# Reading a minibinder's interface with a bacterial enoyl reductase domain protein

The target is a bacterial enoyl reductase (ER) domain-containing protein: MLVHGASGGVGTAAIQIARALGLTVIGTASTETGRDLVLNLGAAHALDHTAPGYLDKTYALTHGRGVDLIIEMAAHKNLQRDTGILARNGRVVIVGSRGPVEISPRSLMVAEADIRGTALWNMTPDDFHDAYAAIDRLVAEGLIHPVIGKQFPLEEAAEAHRFITNSHALGKVILHPYG

The starting design is a minibinder of 75 residues: MTEAEKDAVILRAVEEAKRLGYGNADQVFVMETQQYDDDDRVIVTMVGRPAGRPPLIIRIDFRGDEASVRFKILQ

Predicted starting complex, target first:
Amino acid sequence: MLVHGASGGVGTAAIQIARALGLTVIGTASTETGRDLVLNLGAAHALDHTAPGYLDKTYALTHGRGVDLIIEMAAHKNLQRDTGILARNGRVVIVGSRGPVEISPRSLMVAEADIRGTALWNMTPDDFHDAYAAIDRLVAEGLIHPVIGKQFPLEEAAEAHRFITNSHALGKVILHPYG
Amino acid sequence: MTEAEKDAVILRAVEEAKRLGYGNADQVFVMETQQYDDDDRVIVTMVGRPAGRPPLIIRIDFRGDEASVRFKILQ
């Protein structure tokens, strides 16, 4: 499994869930601190996605088989290259994209791969219940824990938004209501 | 939209969440932002999962000079 931008809120959760499920995880982060976090959460490898050739290294770590699952937070940057390193029947799950991207459909044909979008807003109550029941069990068993990068009072939600847009937070940004 | 105008929209969404009962001290929200560079669009999402209440998703869609705020209670 490859997690692009693995030191953020989604990435740090995805690593831990994947490790708890017995998957081998490769994560990427642009900073040494971010890569250390990725390793500490249980990824087998942490790569610098700003370095040239990091996807060739990713492919080599699969011993030429390719990556079975990619979690993609920046599909506008990476989607074409993702399709080039998929294993047979591999999947890219798009969590985020800042814009459109051109891809070669032939890359999907060779691996018989798929690309799947996901959006939190579209979750049904049953989907949310099932996902959180599984997450709560993993937390109760001590297999995963939230990585909190920054905390703000709920009344400072505008400051939290500016922090997210202007900095590279590790982990999740959370808002605490107060009395 | 100016930054001050965006701030005001975010803070009004927070006040509405409190009015809906999602502002108690034991209720935590996770904030995420998605930016669309090619059409000047920003989506801010806040997700609250309090004990004993259905989860709340707040979605603020900033597009040019307009903003839309939507609330979804997952009952």

The binder's first strand pairs with the target's strand at V173 and L175, while its helix lies against target residues L154 to R162. Its later strands and loops cover the target's L120, W121 and F128, and one loop reaches the target's R98.

All structures and outcomes here are computed, and none has been confirmed by experiment. Each mutant is built on the running best and compared with it.

## 1. R41E and R59F

Binder R41, in the second strand, has no stable contact with the target. R59, in the third, rests on the target's W121.

The binder with both changes is predicted to outbind the starting design and becomes the running best. F59 covers the target's L120 as well as W121, and E41 grazes its R98. A nonpolar ring may suit that hydrophobic patch, and removing a positive charge near R98 may help, but the two effects cannot be separated.

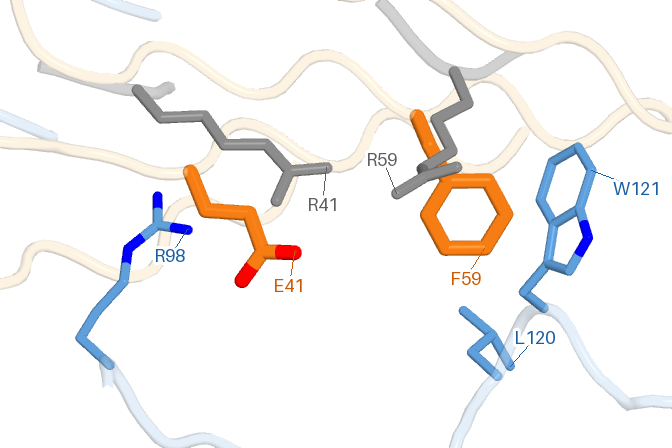
R59F and R41E near target R98, L120 and W121, with old side chains gray, new ones orange and target residues blue. Here and below, any dashes link polar atoms that lie close in one sampled model; only those that persist from model to model count as bonds in the text.

## 2. D7H and V14D

Both positions lie in the binder's helix. D7 touches the target's A158 and forms a salt bridge with its R162, while V14 sits against its L154.

This pair is predicted to reduce affinity and is dropped. The pose shifts, with H7 hydrogen bonding to the backbone of target L154 and D14 lying against target L154 and P177. Losing the salt bridge and placing a carboxylate among nonpolar residues are both plausible costs.

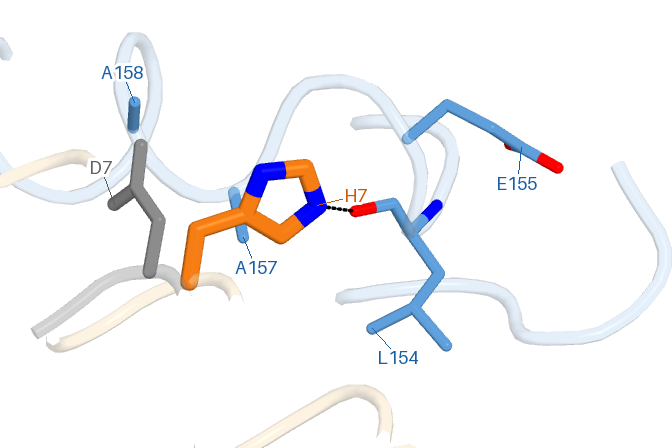
D7H near target L154, E155, A157 and A158, with the old binder laid onto the new pose.

## 3. Q34F and R49D

In the running best, Q34 of the first strand just brushes the target's M73. Loop residue R49 touches the target's Y132 and pairs with its D136.

Under these changes, the modelled interaction is favoured, and both are carried forward. F34 makes only light contact with target V10 and M73, and D49 has no lasting partner. The contacts do not explain the gain, since a salt bridge is lost and little replaces it.

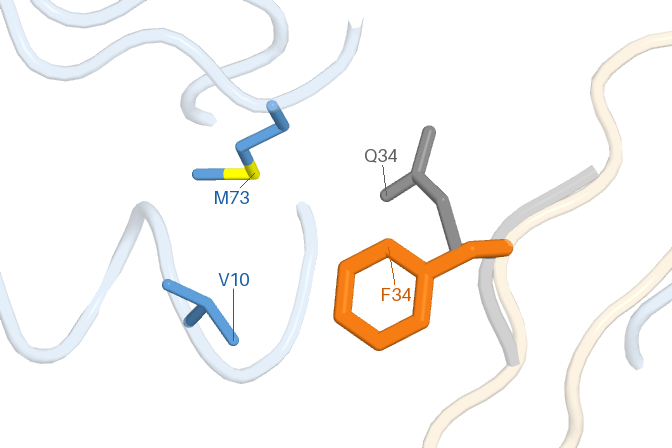
Q34F beside target V10 and M73.

## 4. F59A

Binder F59, in the third strand, lies across the target's L120 and W121.

F59A strengthens predicted binding and joins the running best. A59 still touches W121 but no longer reaches L120. Elsewhere, binder I10 meets target A158, binder V42 meets target H161, and binder G23 gains a backbone hydrogen bond to target G179. The ring is evidently dispensable, and a smaller side chain may let the binder settle more comfortably.

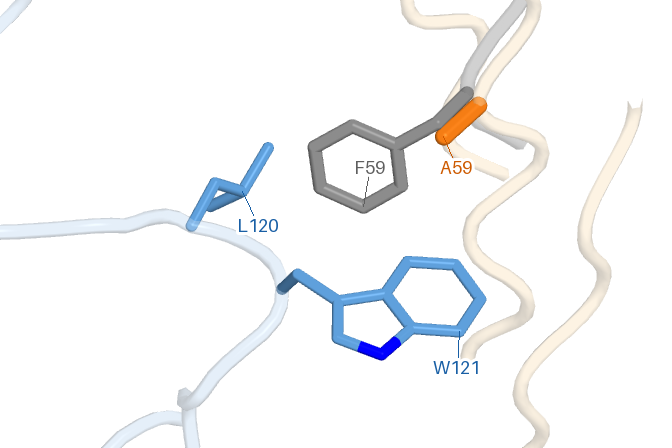
F59A beside target L120 and W121.

## 5. E32W and D37W

Binder E32, in the first strand, touches the target's G9 and forms a salt bridge with its K172. Loop residue D37 forms another with the target's K77.

The double mutant is predicted to underperform the running best by a wide margin and is discarded. W32 now leans on target L120, and W37 on target R98 and G99. These bulky rings probably cannot compensate for the loss of both charge pairs.

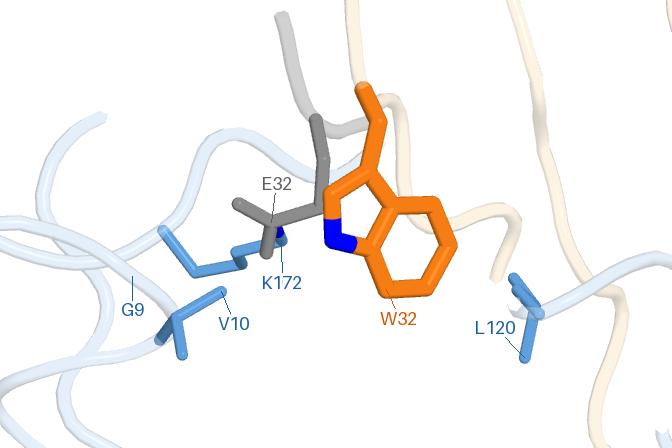
E32W among target G9, V10, L120 and K172.

## 6. E3I and I10R

In the binder's helix, E3 only skims the target's R162, whereas I10 nestles against its A157, A158 and H161.

The pair is predicted to reduce affinity sharply and is not kept. The complex cannot be modelled with confidence, so no new contacts can be described. A long, charged arginine on that compact, largely nonpolar surface is the likelier problem, although E3I may contribute.

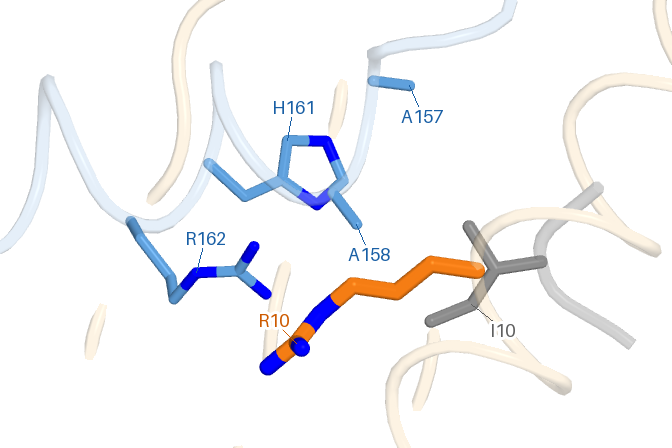
I10R shown with target A157, A158, H161 and R162.

## 7. M31V

Binder M31 reaches from the first strand to the target's A157, A160, H161, I164 and L175. Its backbone hydrogen bonds to target V173.

With M31V, the computed interaction is disfavoured, so methionine stays. V31 keeps the backbone bond and the L175 contact but loses touch with the target's helix. Valine is hydrophobic and suits strands, so the likely shortcoming is length: it cannot fill the pocket that methionine reaches.

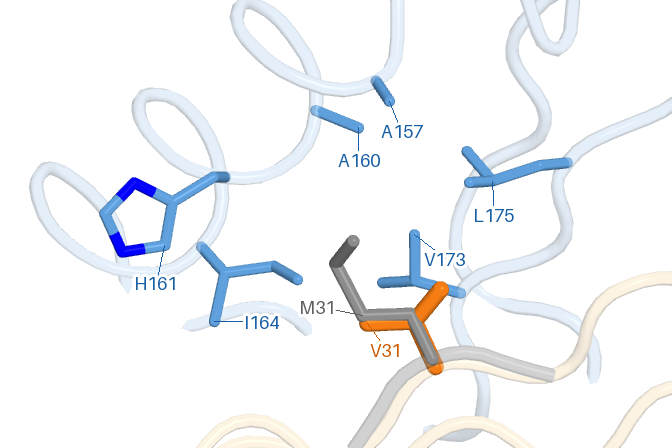
M31V with target A157, A160, H161, I164, V173 and L175.

## 8. K72V

Binder K72, in the fourth strand, lies along the target's W121 and hydrogen bonds to that residue's backbone.

K72V weakens predicted binding and is set aside. V72 hardly reaches W121, the hydrogen bond disappears, and binder I57 also loses contact with W121. Lysine probably serves twice here, with its carbon chain against the tryptophan and its amino group donating the bond.

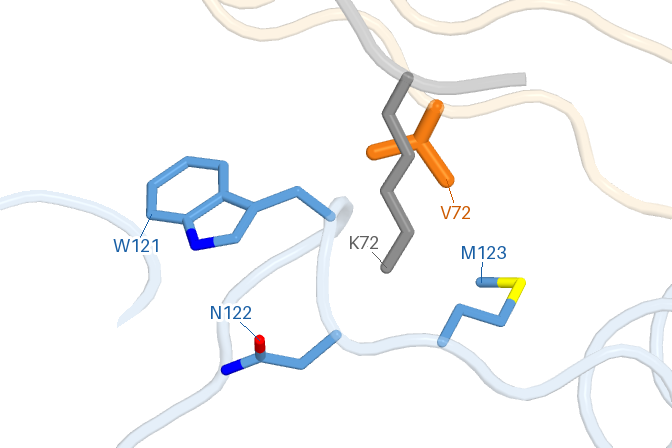
K72V near target W121, N122 and M123.

## 9. F29P and D61N

Binder F29, in the first strand, contacts the target's L154, L175 and P177 and makes a backbone hydrogen bond with L175. D61, in the third strand, forms a salt bridge with the target's R98.

This mutant is expected to bind far more weakly than the running best and is dropped. P29 retains L154, L175 and a backbone bond but loses P177, while N61 has no steady partner. Reduced hydrophobic cover, proline's poor fit in strands and the missing salt bridge could all contribute.

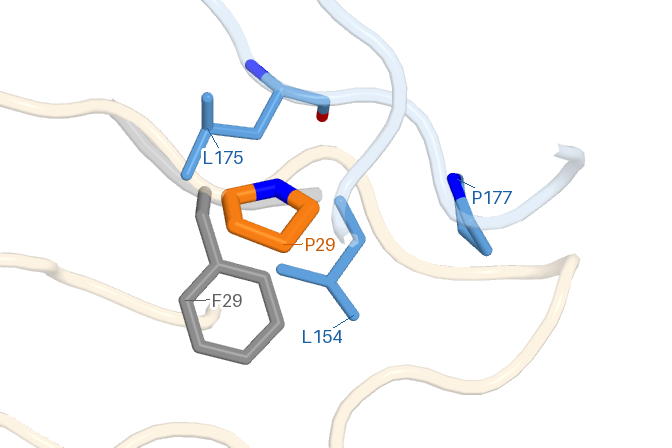
F29P against target L154, L175 and P177.

## 10. Y22I and A59T

Binder Y22, in a loop, has only glancing contact with the target's L154. A59 sits against the target's W121.

Together, the changes bring a large predicted loss of affinity, and neither is kept. I22 makes no stable target contact, and T59 still touches W121. Threonine's polar, branched side chain may fit less well than alanine, but these contacts do little to explain so large a loss.

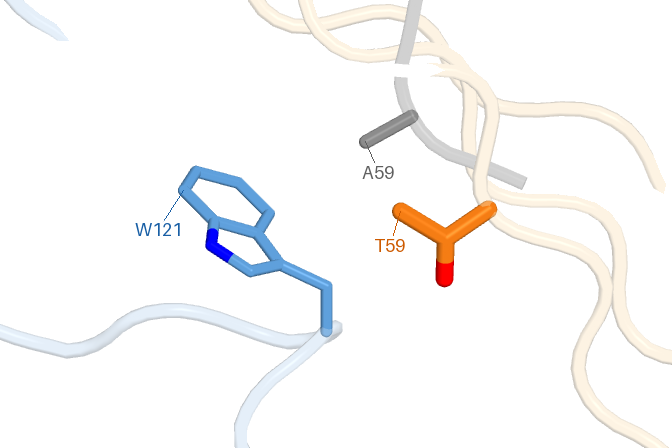
A59T beside target W121.

## 11. F29K and T33L

Binder F29 covers the target's L154, L175 and P177. Further along the same strand, T33 rests on the target's I164.

Under this pair, the predicted interaction is strongly disfavoured, and the running best stands. L33 still meets I164, but K29 touches only L154 and loses the backbone bond to L175. A charge on this hydrophobic patch probably disturbs the strand pairing, though T33L is not tested alone.

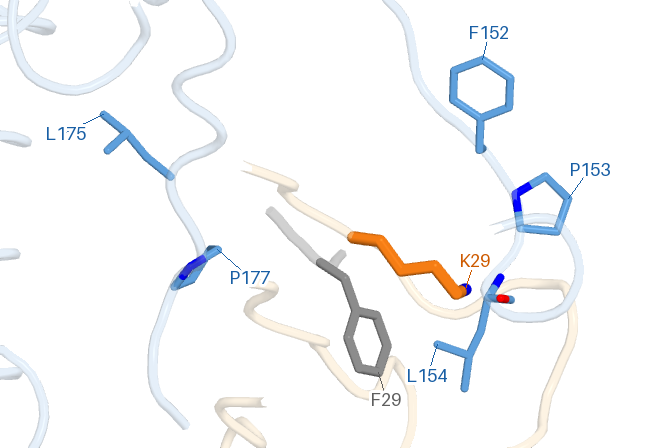
F29K with target F152, P153, L154, L175 and P177.

## 12. Y22N

Binder Y22 sits in the loop after the helix, at the fringe of the target's L154.

Y22N weakens modelled binding, so tyrosine is retained. N22 has no persistent target contact, and nearby binder K18 gives up its salt bridge with target E155, turning to target L154 and P177. The tyrosine may act indirectly by supporting this end of the helix, which would also fit the result for the mutant containing Y22I.

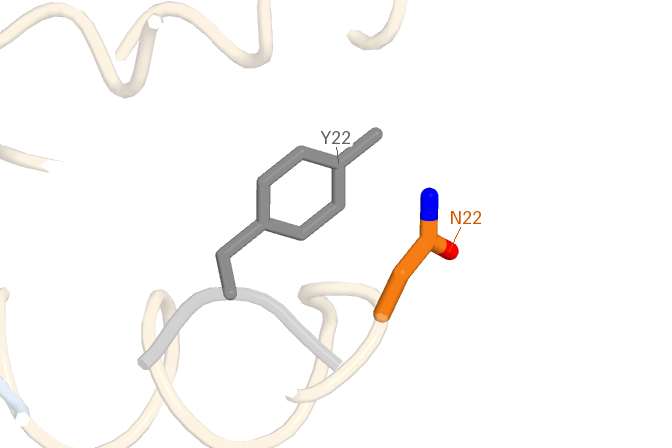
Y22N, with the old binder laid onto the new pose and no target residue close enough to draw.

## 13. F29V and R70V

Binder F29 spans the target's L154, L175 and P177. R70, in the fourth strand, lies against the target's W121.

The binder with both valines is predicted to fall far short of the running best and is discarded. V29 keeps L175, P177 and the backbone bond but loses L154, while V70 no longer holds W121. Shortening both side chains probably leaves two separate patches less well covered.

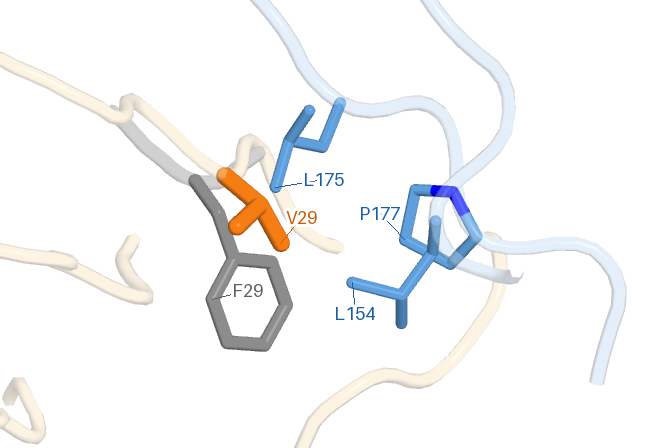
F29V against target L154, L175 and P177.

## 14. F29W and Q35P

Here binder F29, with its contacts to target L154, L175 and P177, changes alongside Q35, which touches the target's T165 from the same strand.

The pair is computed to lower affinity and is not carried forward. W29 preserves all of phenylalanine's contacts. P35 loses T165 and only brushes target H76 and R98, and binder Y36 parts from target S97. Proline may distort the end of the strand, although a cost from tryptophan's bulk cannot be excluded.

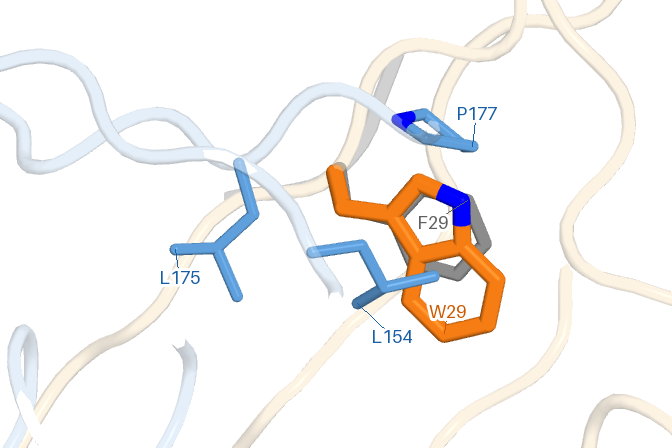
F29W against target L154, L175 and P177.

## 15. F34Y and Q35N

In the running best, binder F34 rests on the target's V95, and Q35 on its T165.

With these changes, the predicted interaction is disfavoured, and both are dropped. Y34 leaves V95 and just grazes target V10, while N35 only skims target R98 and T165. The salt bridge between binder D61 and target R98 also goes. The added hydroxyl, the shorter amide side chain, or both may loosen this region.

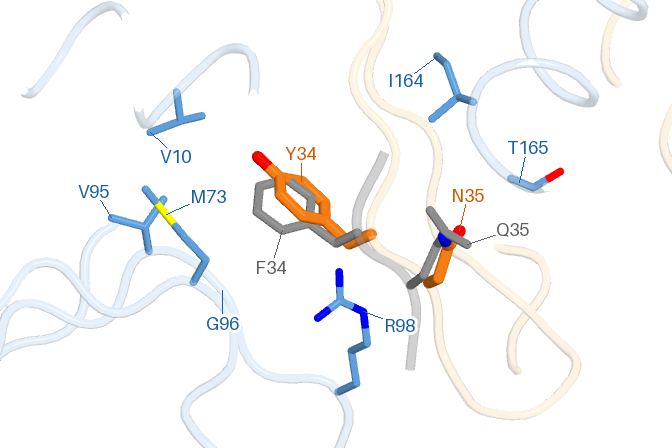
F34Y and Q35N among target V10, M73, V95, G96, R98, I164 and T165.

## What this target wants from a binder

The best design is mutant 4, which differs from the start by Q34F, R41E, R49D and R59A. It is predicted to bind far better than the start, with a confidently modelled interface.

Its sequence is: MTEAEKDAVILRAVEEAKRLGYGNADQVFVMETFQYDDDDEVIVTMVGDPAGRPPLIIAIDFRGDEASVRFKILQ

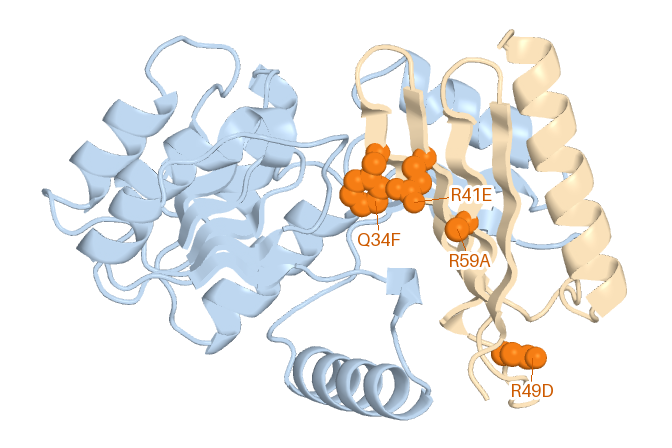
The whole final complex, with the target pale blue, the binder pale orange and side chains that differ from the start as orange spheres.

The predictions favour a binder strand that pairs with target V173 and L175 and carries substantial hydrophobic side chains. Binder M31 needs the length to reach the target's helix. An aromatic ring at binder position 29 covers target L154, L175 and P177, although every replacement there came with a second change. On the binder's helix, nonpolar I10 and V14 appear to suit the facing surface.

Around target W121, the predictions favour a small alanine at binder position 59 and a long, hydrogen-bonding lysine at 72, probably supported by R70. Binder Y22 is worth keeping despite its slight contact.

Evidence from paired changes also favours keeping binder F34 and Q35, along with acidic residues opposite the target's basic ones: binder D7, E32, D37 and D61 face target R162, K172, K77 and R98, respectively. The predictions argue against charges on the hydrophobic patches, prolines in the pairing strand, bulky rings in place of salt bridges, and shorter side chains where reach makes the contact.